User: How can a small helical binder grip a surface that is mostly greasy, yet has charged side chains along its edges? The target is a bacterial fatty acid metabolism regulator protein.

Target sequence: MENGIIFSVTKAITRAERKKAELRREIIDASFECFAQRGYHATGIADIATTLGIGHGTFYRYFENKRDIIDHVIDDLIAKIIDALATDNAPDAANTLDEYRAQVARIADVLPRIFFDDPRIPRVLLFETTGVDADLTGRMLDLLDQAAALTAGYLSHGVECGYLRADLDIANTAQAVNGMMLASGIQGLRAESSVDCTALNQAITRMMFDGIRAENT

Starting binder: MSFLELLENLLDSYFAFQQARANASSPESRERLIRAFENFMDSFKALFDYLEDNDDFGDFFRRR

This is the structural model for those sequences.
């Protein structure tokens, strides 16, 4: 008897919280679309509100201004990238050099696909954020540092397991690995047919791993 | 601009950015870092726009 009353009250609160979260999600998604299509500076609150069929007052219950929204759009895009990489790509998932090679190959395949399958993602995340203000530029620099820290986590794990050299300069090697992965991704973007991109990527990968692997030939 | 010129600009700006990041220890060097990062993003955008305009994204990944 008492459980029925408590259940009814809990249900009503949960339903109201779900509806609020859904509209908040819709505002973030509509903002992403507007920023991707028109650019950050050309998008007004009115454009976003009109897209959703809501009033300005309703909008301001969730976000203070356009600058507030783009921080949450960026958070959402980063979470999407992390989710796409999460399965089988945890820093401690590889326990042998061959498993680590496979892990790197999967990440090198997935990351470019996220950006090039949905061009709106790099347009908003990288290109529309530049020149907004110094705080946002600082946040983008911090994201690059976080990517290097993630790579450092993979390297540290490999040293712990013994398949990577114990004398690695983890921080500087992480930067070099990220640079090689960028170069490999760029080489893979060639539209013209004069270079075997698979063989080139394998050569780059071999040079990288021969430099970091533990001595046991 | 050609694909090769865009790629060269991207790589040059990337290395300039990394050099600026390694040397950022003062307000003046941080200002240079911010400019180098902005130049890198501009070069990246130029290459990205070239690939998008030529519809290379979808065809490229299908060929891989």
């Amino acid at each position: 008897m008492e459980n029925g009353i408590i259940f009814s009250v809990t249900k009503a609160i949960t339903r109201a919280e779900r509806k609020k979260a859904e509209l908040r999600r819709e505002i973030i998604d509509a903002s992403f679309e507007c920023f991707a299509q028109r650019g950050y500076h050309a998008t007004g609150i009115a454009d976003i509100a009109t897209t959703l069929g809501i009033g300005h007052g309703t909008f301001y219950r969730y976000f203070e201004n356009k600058r507030d929204i783009i921080d949450h759009v960026i958070d959402d895009l980063i979470a999407k990238i992390i989710d796409a990489l999460a399965t089988d790509n945890a820093p401690d998932a590889a326990n042998t050099l061959d498993e680590y090679r496979a892990q790197v190959a999967r990440i090198a395949d997935v990351l470019p696909r996220i950006f090039f399958d949905d061009p709106r993602i790099p347009r908003v995340l990288l290109f529309e954020t530049t020149g907004v203000d110094a705080d946002l530029t600082g946040r983008m620099l911090d994201l690059l540092d976080q990517a290097a820290a993630l790579t450092a986590g993979y390297l540290s794990h490999g040293v712990e397991c013994g398949y990577l050299r114990a004398d690695l300069d983890i921080a500087n090697t992480a930067q070099a690995v990220n640079g090689m992965m960028l170069a490999s991704g760029i080489q893979g973007l060639r539209a013209e047919s004069s270079v075997d991109c698979t063989a080139l990527n394998q050569a780059i990968t071999r040079m990288m791993f021969d430099g970091i692997r533990a001595e046991n030939t | 601009m050609s694909f090769l010129e865009l790629l060269e600009n991207l790589l040059d700006s990337y290395f300039a950015f990394q050099q600026a990041r390694a040397n950022a220890s003062s307000p003046e060097s941080r200002e240079r870092l911010i400019r180098a990062f902005e130049n890198f993003m501009d070069s990246f955008k130029a290459l990205f726009d070239y690939l998008e305009d030529n519809d290379d994204f979808g065809d490229f990944f299908r060929r891989r």

Model: It has to cover the nonpolar patches with side chains that fit, while finding water or partners for the polar groups. Every structure and binding effect described here is computed, not measured. Each mutant is compared with the baseline, the best design so far.

User: Take F3R+Y14F+L33M. The binder's Phe3 lies against the target's Arg190, Tyr14 against Gly179 and Leu182, and Leu33 against Leu141. What happens?

Model: Predicted binding is about the same, so the starting design remains the baseline. Arg3 forms a salt bridge with the target's Glu192 and Phe14 also reaches Ile186, but Met33 only grazes Leu141. Gains and losses may cancel.

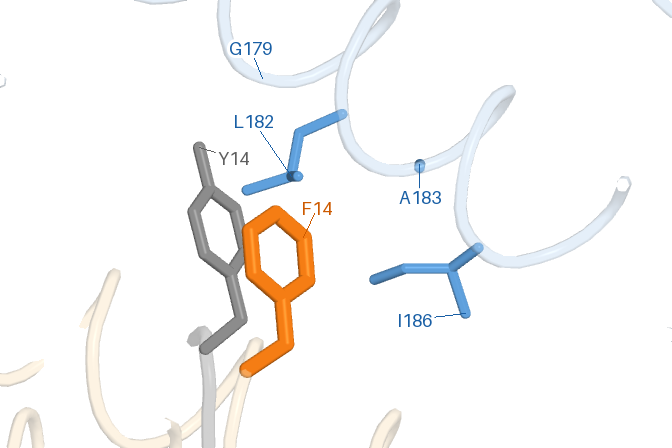
Y14F beside the target's Gly179, Leu182, Ala183 and Ile186, with the old side chain gray, the new one orange and target residues blue. In every panel, a dashed line is a polar contact in that particular model; the text follows the consensus of the predictions, so the two can differ.

User: What about D59R? Asp59, in the binder's tail loop, has no stable target contact.

Model: This mutant is predicted to bind more tightly and becomes the baseline. Arg59 finds no lasting partner either, so the contacts don't explain the gain.

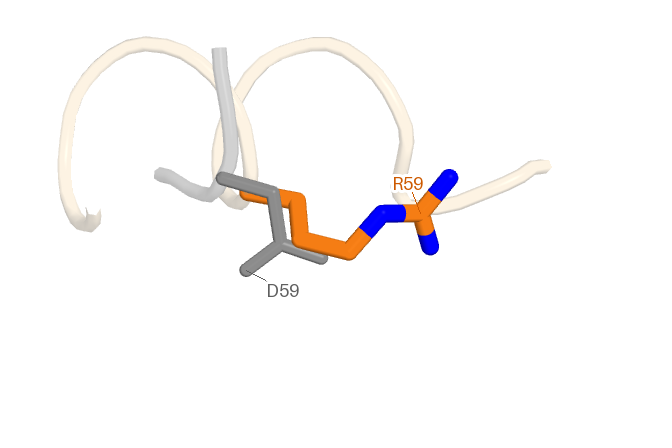
D59R, with no target residue close enough to draw.

User: And L7F, where the binder's first helix rests on the target's Ile186?

Model: The prediction hardly moves, and Leu7 stays. Phenylalanine meets the same Ile186, so either hydrophobic side chain seems adequate.

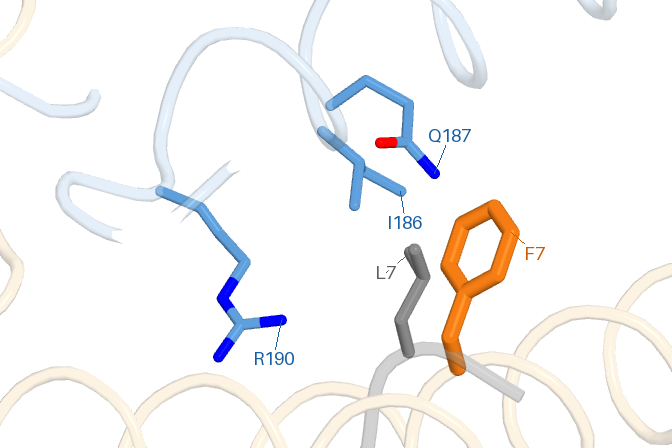
L7F near the target's Ile186, Gln187 and Arg190.

User: Gln18, on the same helix, just brushes the target's Gln175. What does Q18V do?

Model: It is predicted to bind more tightly, and Val18 is kept. Valine sits against Gln175, and the binder's Tyr14 gains a hydrogen bond to that residue. The shorter side chain may leave room for this pairing.

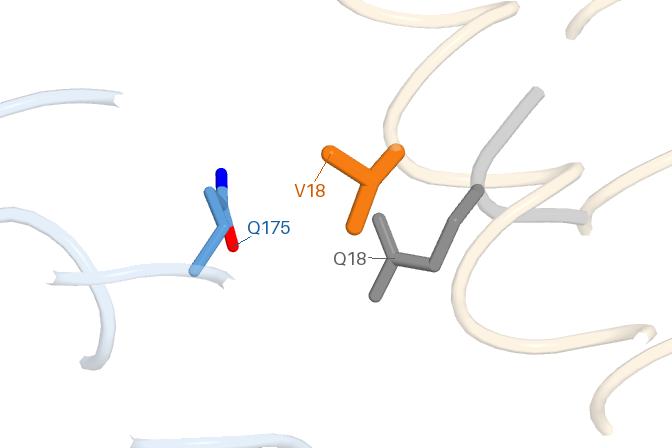
Q18V beside the target's Gln175.

User: How does F17Y+F57Y+R63K fare? Phe17 touches the target's Leu141 and Leu144, loop residue Phe57 touches Phe116 and Pro119, and Arg63 has no regular partner.

Model: Tighter binding is predicted, so all three enter the baseline. Tyr17 keeps both leucines, while Tyr57 and Lys63 make no persistent contact. The binder's Leu51 now meets Phe116, and its Phe60 meets Arg190. The tail may have resettled, but no single edit can take the credit.

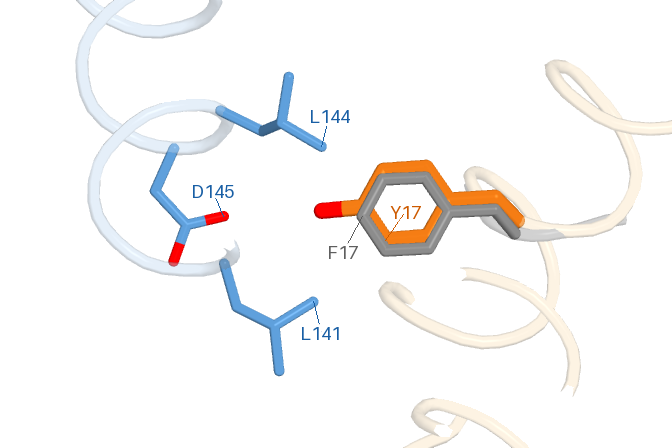
F17Y with the target's Leu141, Leu144 and Asp145.

User: Consider F37N+D49H+L51I in the second helix. Phe37 covers the target's Thr137, Met140, Leu141 and Leu144, Asp49 forms a salt bridge with Arg123, and Leu51 touches Phe116.

Model: The mutant is predicted to bind far more weakly and is discarded. It has no reliable modelled placement, so new contacts can't be read. Losing both a ring on a greasy patch and a charge pair is a plausible cause, though the edits aren't separated.

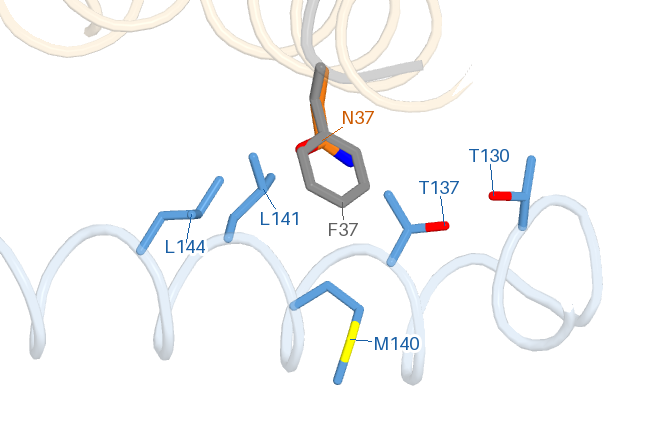
F37N among the target's Thr137, Met140, Leu141 and Leu144.

User: The binder's Phe44 nestles against the target's Leu126 and Phe127. What comes of F44W?

Model: It is predicted to bind more weakly, so Phe44 stays. Tryptophan keeps both neighbors and adds Phe115, but an extra contact need not mean a better fit. The larger ring may crowd this spot.

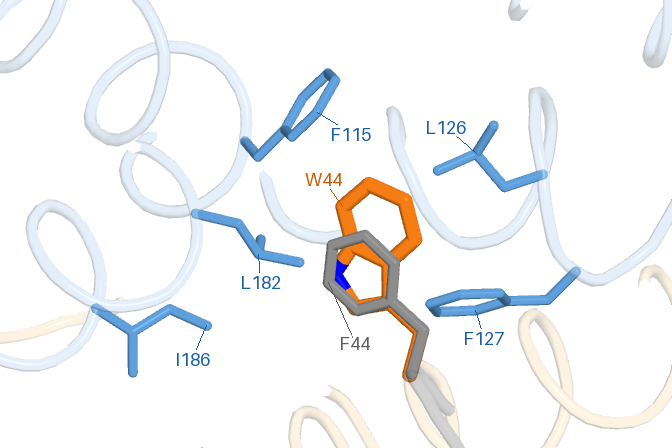
F44W with the target's Phe115, Leu126, Phe127, Leu182 and Ile186.

User: What about F37Y+K45E+F61A? Phe37 covers the patch around the target's Met140, Lys45 touches Phe127 close to the like-charged Arg123, and Phe61 touches Phe116.

Model: This combination is predicted to bind more tightly and is the new baseline. Tyr37 holds the same patch, Ala61 loses contact, and Glu45 forms a salt bridge with Arg123 while still touching Phe127. In the tail, Tyr57 reaches the target's Arg190 and Arg59 reaches Leu189. Turning repulsion into attraction is a likely contributor, although K45E isn't tested alone.

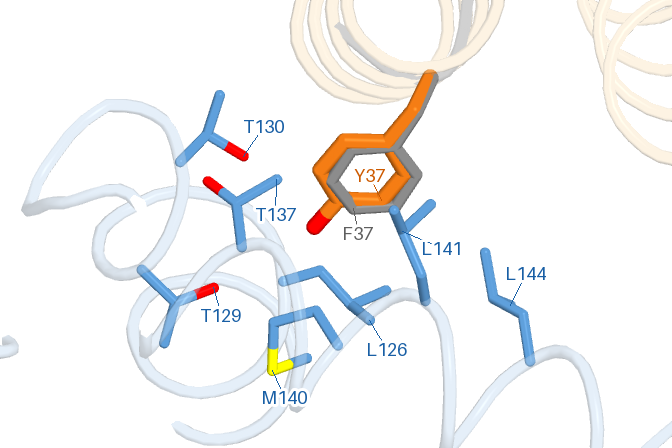
F37Y among the target's Thr137, Met140, Leu141 and Leu144.

User: The tail's Phe60 now lies on the target's Phe116 and Pro119. Does F60Y matter?

Model: Predicted binding is essentially unchanged, and Phe60 is retained. Tyr60 touches the target's Pro112, Arg113, Phe116, Gly188 and Leu189, and the binder's Asp56 pairs with Arg190. However, Tyr57 loses its hold on Arg190 and Glu192, so the tail seems to trade one arrangement for another.

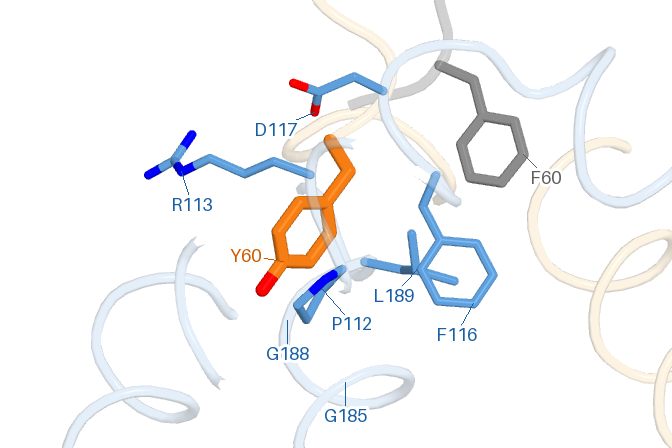
F60Y near the target's Pro112, Arg113, Phe116, Gly188 and Leu189, with the old binder laid onto the new pose.

User: And D56N? In the baseline, that loop aspartate has no consistent target contact.

Model: No real difference is predicted, so Asp56 stays. Asparagine also goes unpartnered, suggesting that this charge matters little here.

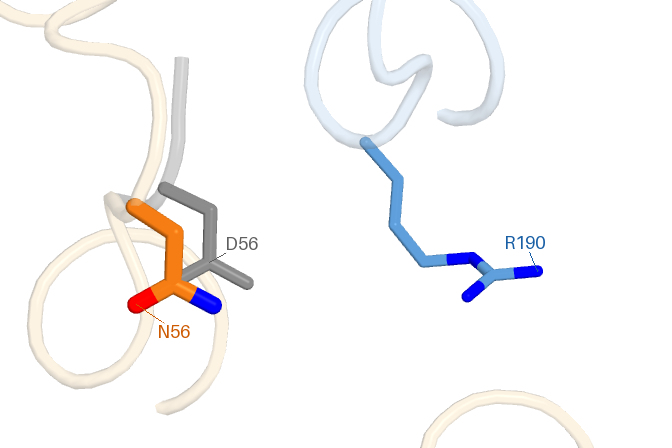
D56N near the target's Arg190.

User: Take F40W+D42A+K63R. Phe40 touches the target's Leu182, while Asp42 and Lys63 have no stable partners.

Model: It is predicted to bind about as tightly, and none of the edits is kept. Trp40 meets Leu144 instead, the binder's Tyr37 loses Met140, and Ala42 and Arg63 remain free. Contacts appear to be redistributed without benefit.

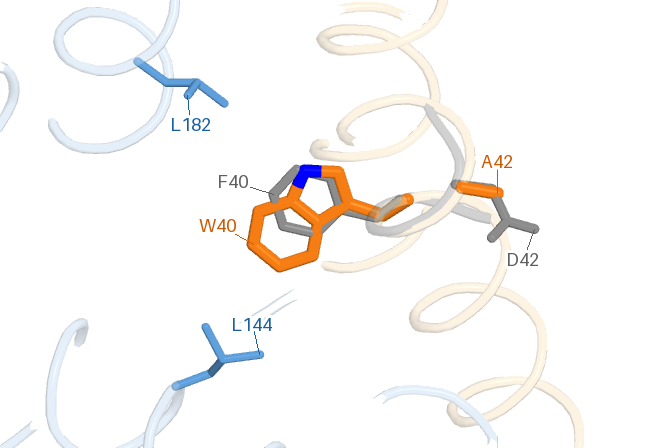
F40W+D42A, with the target's Leu144 and Leu182.

User: What of L7F+S43A+F60Y? Leu7 touches the target's Ile186 and Gln187, Ser43 nothing consistently, and Phe60 touches Phe116 and Pro119.

Model: The prediction is level with the baseline, which stands. Phe7 adds the target's Ala183, Ala43 stays unengaged, and Tyr60 makes the same contacts as in F60Y alone. Two individually neutral ring edits seem to stay neutral together.

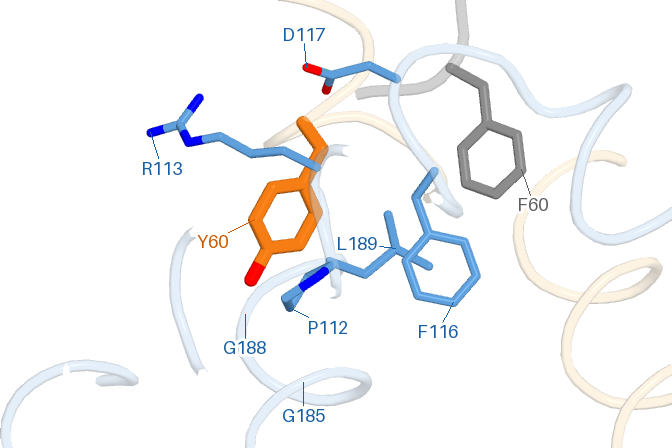
F60Y near the target's Pro112, Arg113, Phe116, Gly188 and Leu189, with the old binder overlaid on the new pose.

User: How about L11Y+E45L+Y50F? Leu11 touches the target's Ala183, Glu45 pairs with Arg123 and touches Phe127, and Tyr50 skims Arg190.

Model: Weaker binding is predicted, and the mutant is dropped. Tyr11 adds a hydrogen bond to the backbone of the target's Gly179, and Phe50 loses contact. Leu45 keeps Phe127 but cannot form the salt bridge, while the binder's Arg62 comes close to Arg123. Poorer charge matching may be responsible, though the other edits could contribute.

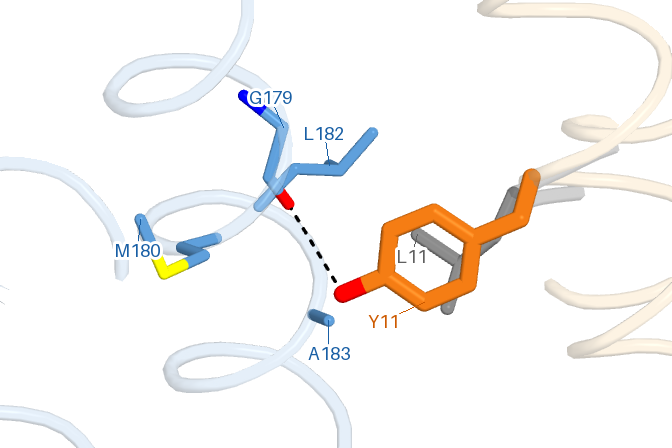
L11Y beside the target's Gly179, Met180, Leu182 and Ala183.

User: And Y14R+F44I+R59K? Tyr14 hydrogen bonds to the target's Gln175 and rests on Asn178 and Gly179. Phe44 touches Leu126, Phe127 and Leu182, and Arg59 touches Leu189.

Model: It is predicted to bind much more weakly, so the baseline holds. The modelled complex is too uncertain to show contacts. Removing an interface ring from each helix probably costs more than the conservative tail edit, but that is an inference.

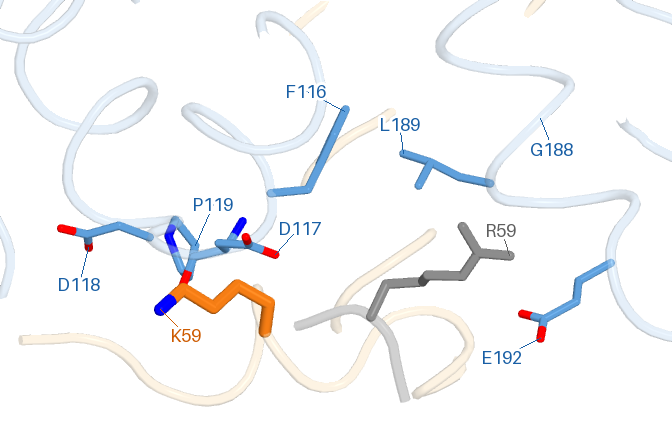
R59K near the target's Phe116, Pro119, Leu189 and Glu192, with the mutant laid onto the earlier design's pose.

User: What does K63R do alone? The tail's Lys63 has no lasting contact.

Model: Predicted binding stays about where it was, and Lys63 remains. Arg63 approaches the target's like-charged Arg123, and the binder's Tyr57 loses Arg190, at no evident cost. Either basic residue seems acceptable.

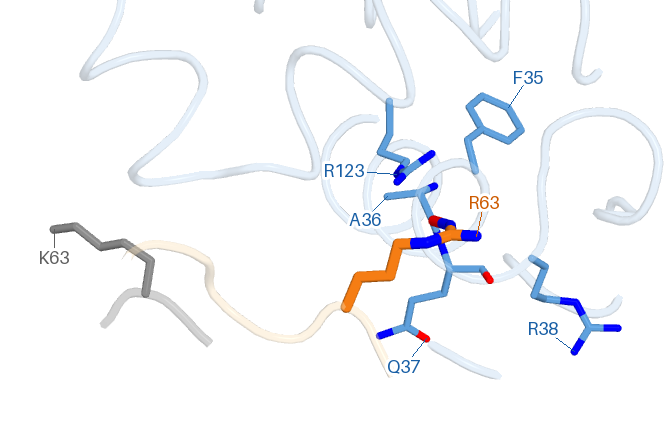
K63R near the target's Phe35, Ala36, Gln37, Arg38 and Arg123.

User: Arg30, on the second helix, only grazes the target's Gly138 and Leu141. What about R30Y?

Model: No appreciable change is predicted, so Arg30 stays. Tyrosine settles against Leu141, while the binder's Arg59 loses Leu189. Covering more of this edge apparently adds little.

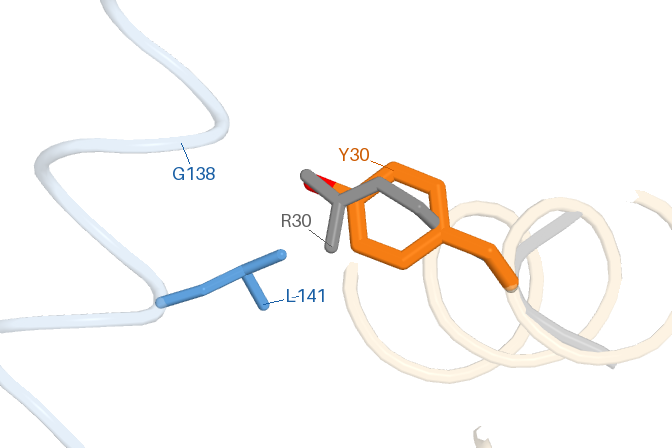
R30Y beside the target's Gly138 and Leu141.

User: And F40W by itself, replacing the ring that touches the target's Leu182?

Model: It is predicted to bind much like the baseline and isn't adopted. Trp40 again moves to Leu144 and the binder's Tyr37 again loses Met140, suggesting that the two rings compete for space.

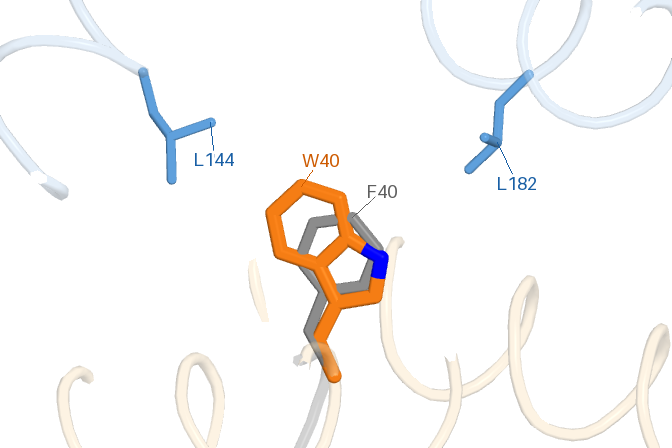
F40W with the target's Leu144 and Leu182.

User: Which design comes out best overall?

Model: The one carrying F17Y+Q18V+F37Y+K45E+F57Y+D59R+F61A+R63K, which is predicted to bind far more tightly than the start, with a confidently modelled interface.

Final binder: MSFLELLENLLDSYFAYVQARANASSPESRERLIRAYENFMDSFEALFDYLEDNDDYGRFARKR

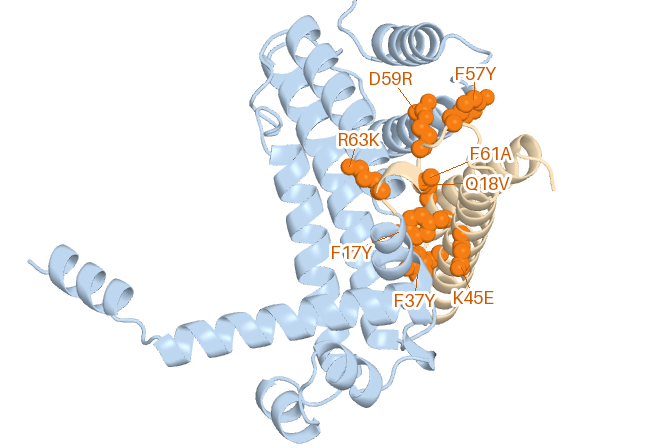
The whole final complex, with the target pale blue, the binder pale orange and side chains that differ from the start as orange spheres.

User: So what does this target want from a binder?

Model: The predictions favor an aromatic core with matched polar edges. Binder tyrosines at 17 and 37 cover the target's Leu141 and Leu144, while Phe44 and Phe48 cover the surface around Phe127. Hydrophobic residues at 3, 7, 47 and 51 surround the target's Ile186. Tyr14 hydrogen bonds to the target's Gln175, with a compact valine alongside at 18. Acidic residues at 45, 49 and 52 pair with the target's Arg123. In the tail, arginine is favored over aspartate at 59, and either phenylalanine or tyrosine serves at 60.

The predictions argue against tryptophan at 44 and, on the evidence of combined edits only, against removing the rings at 14, 37 and 44 or the acids facing Arg123. Bigger side chains at 7, 30 and 40 bring no predicted gain.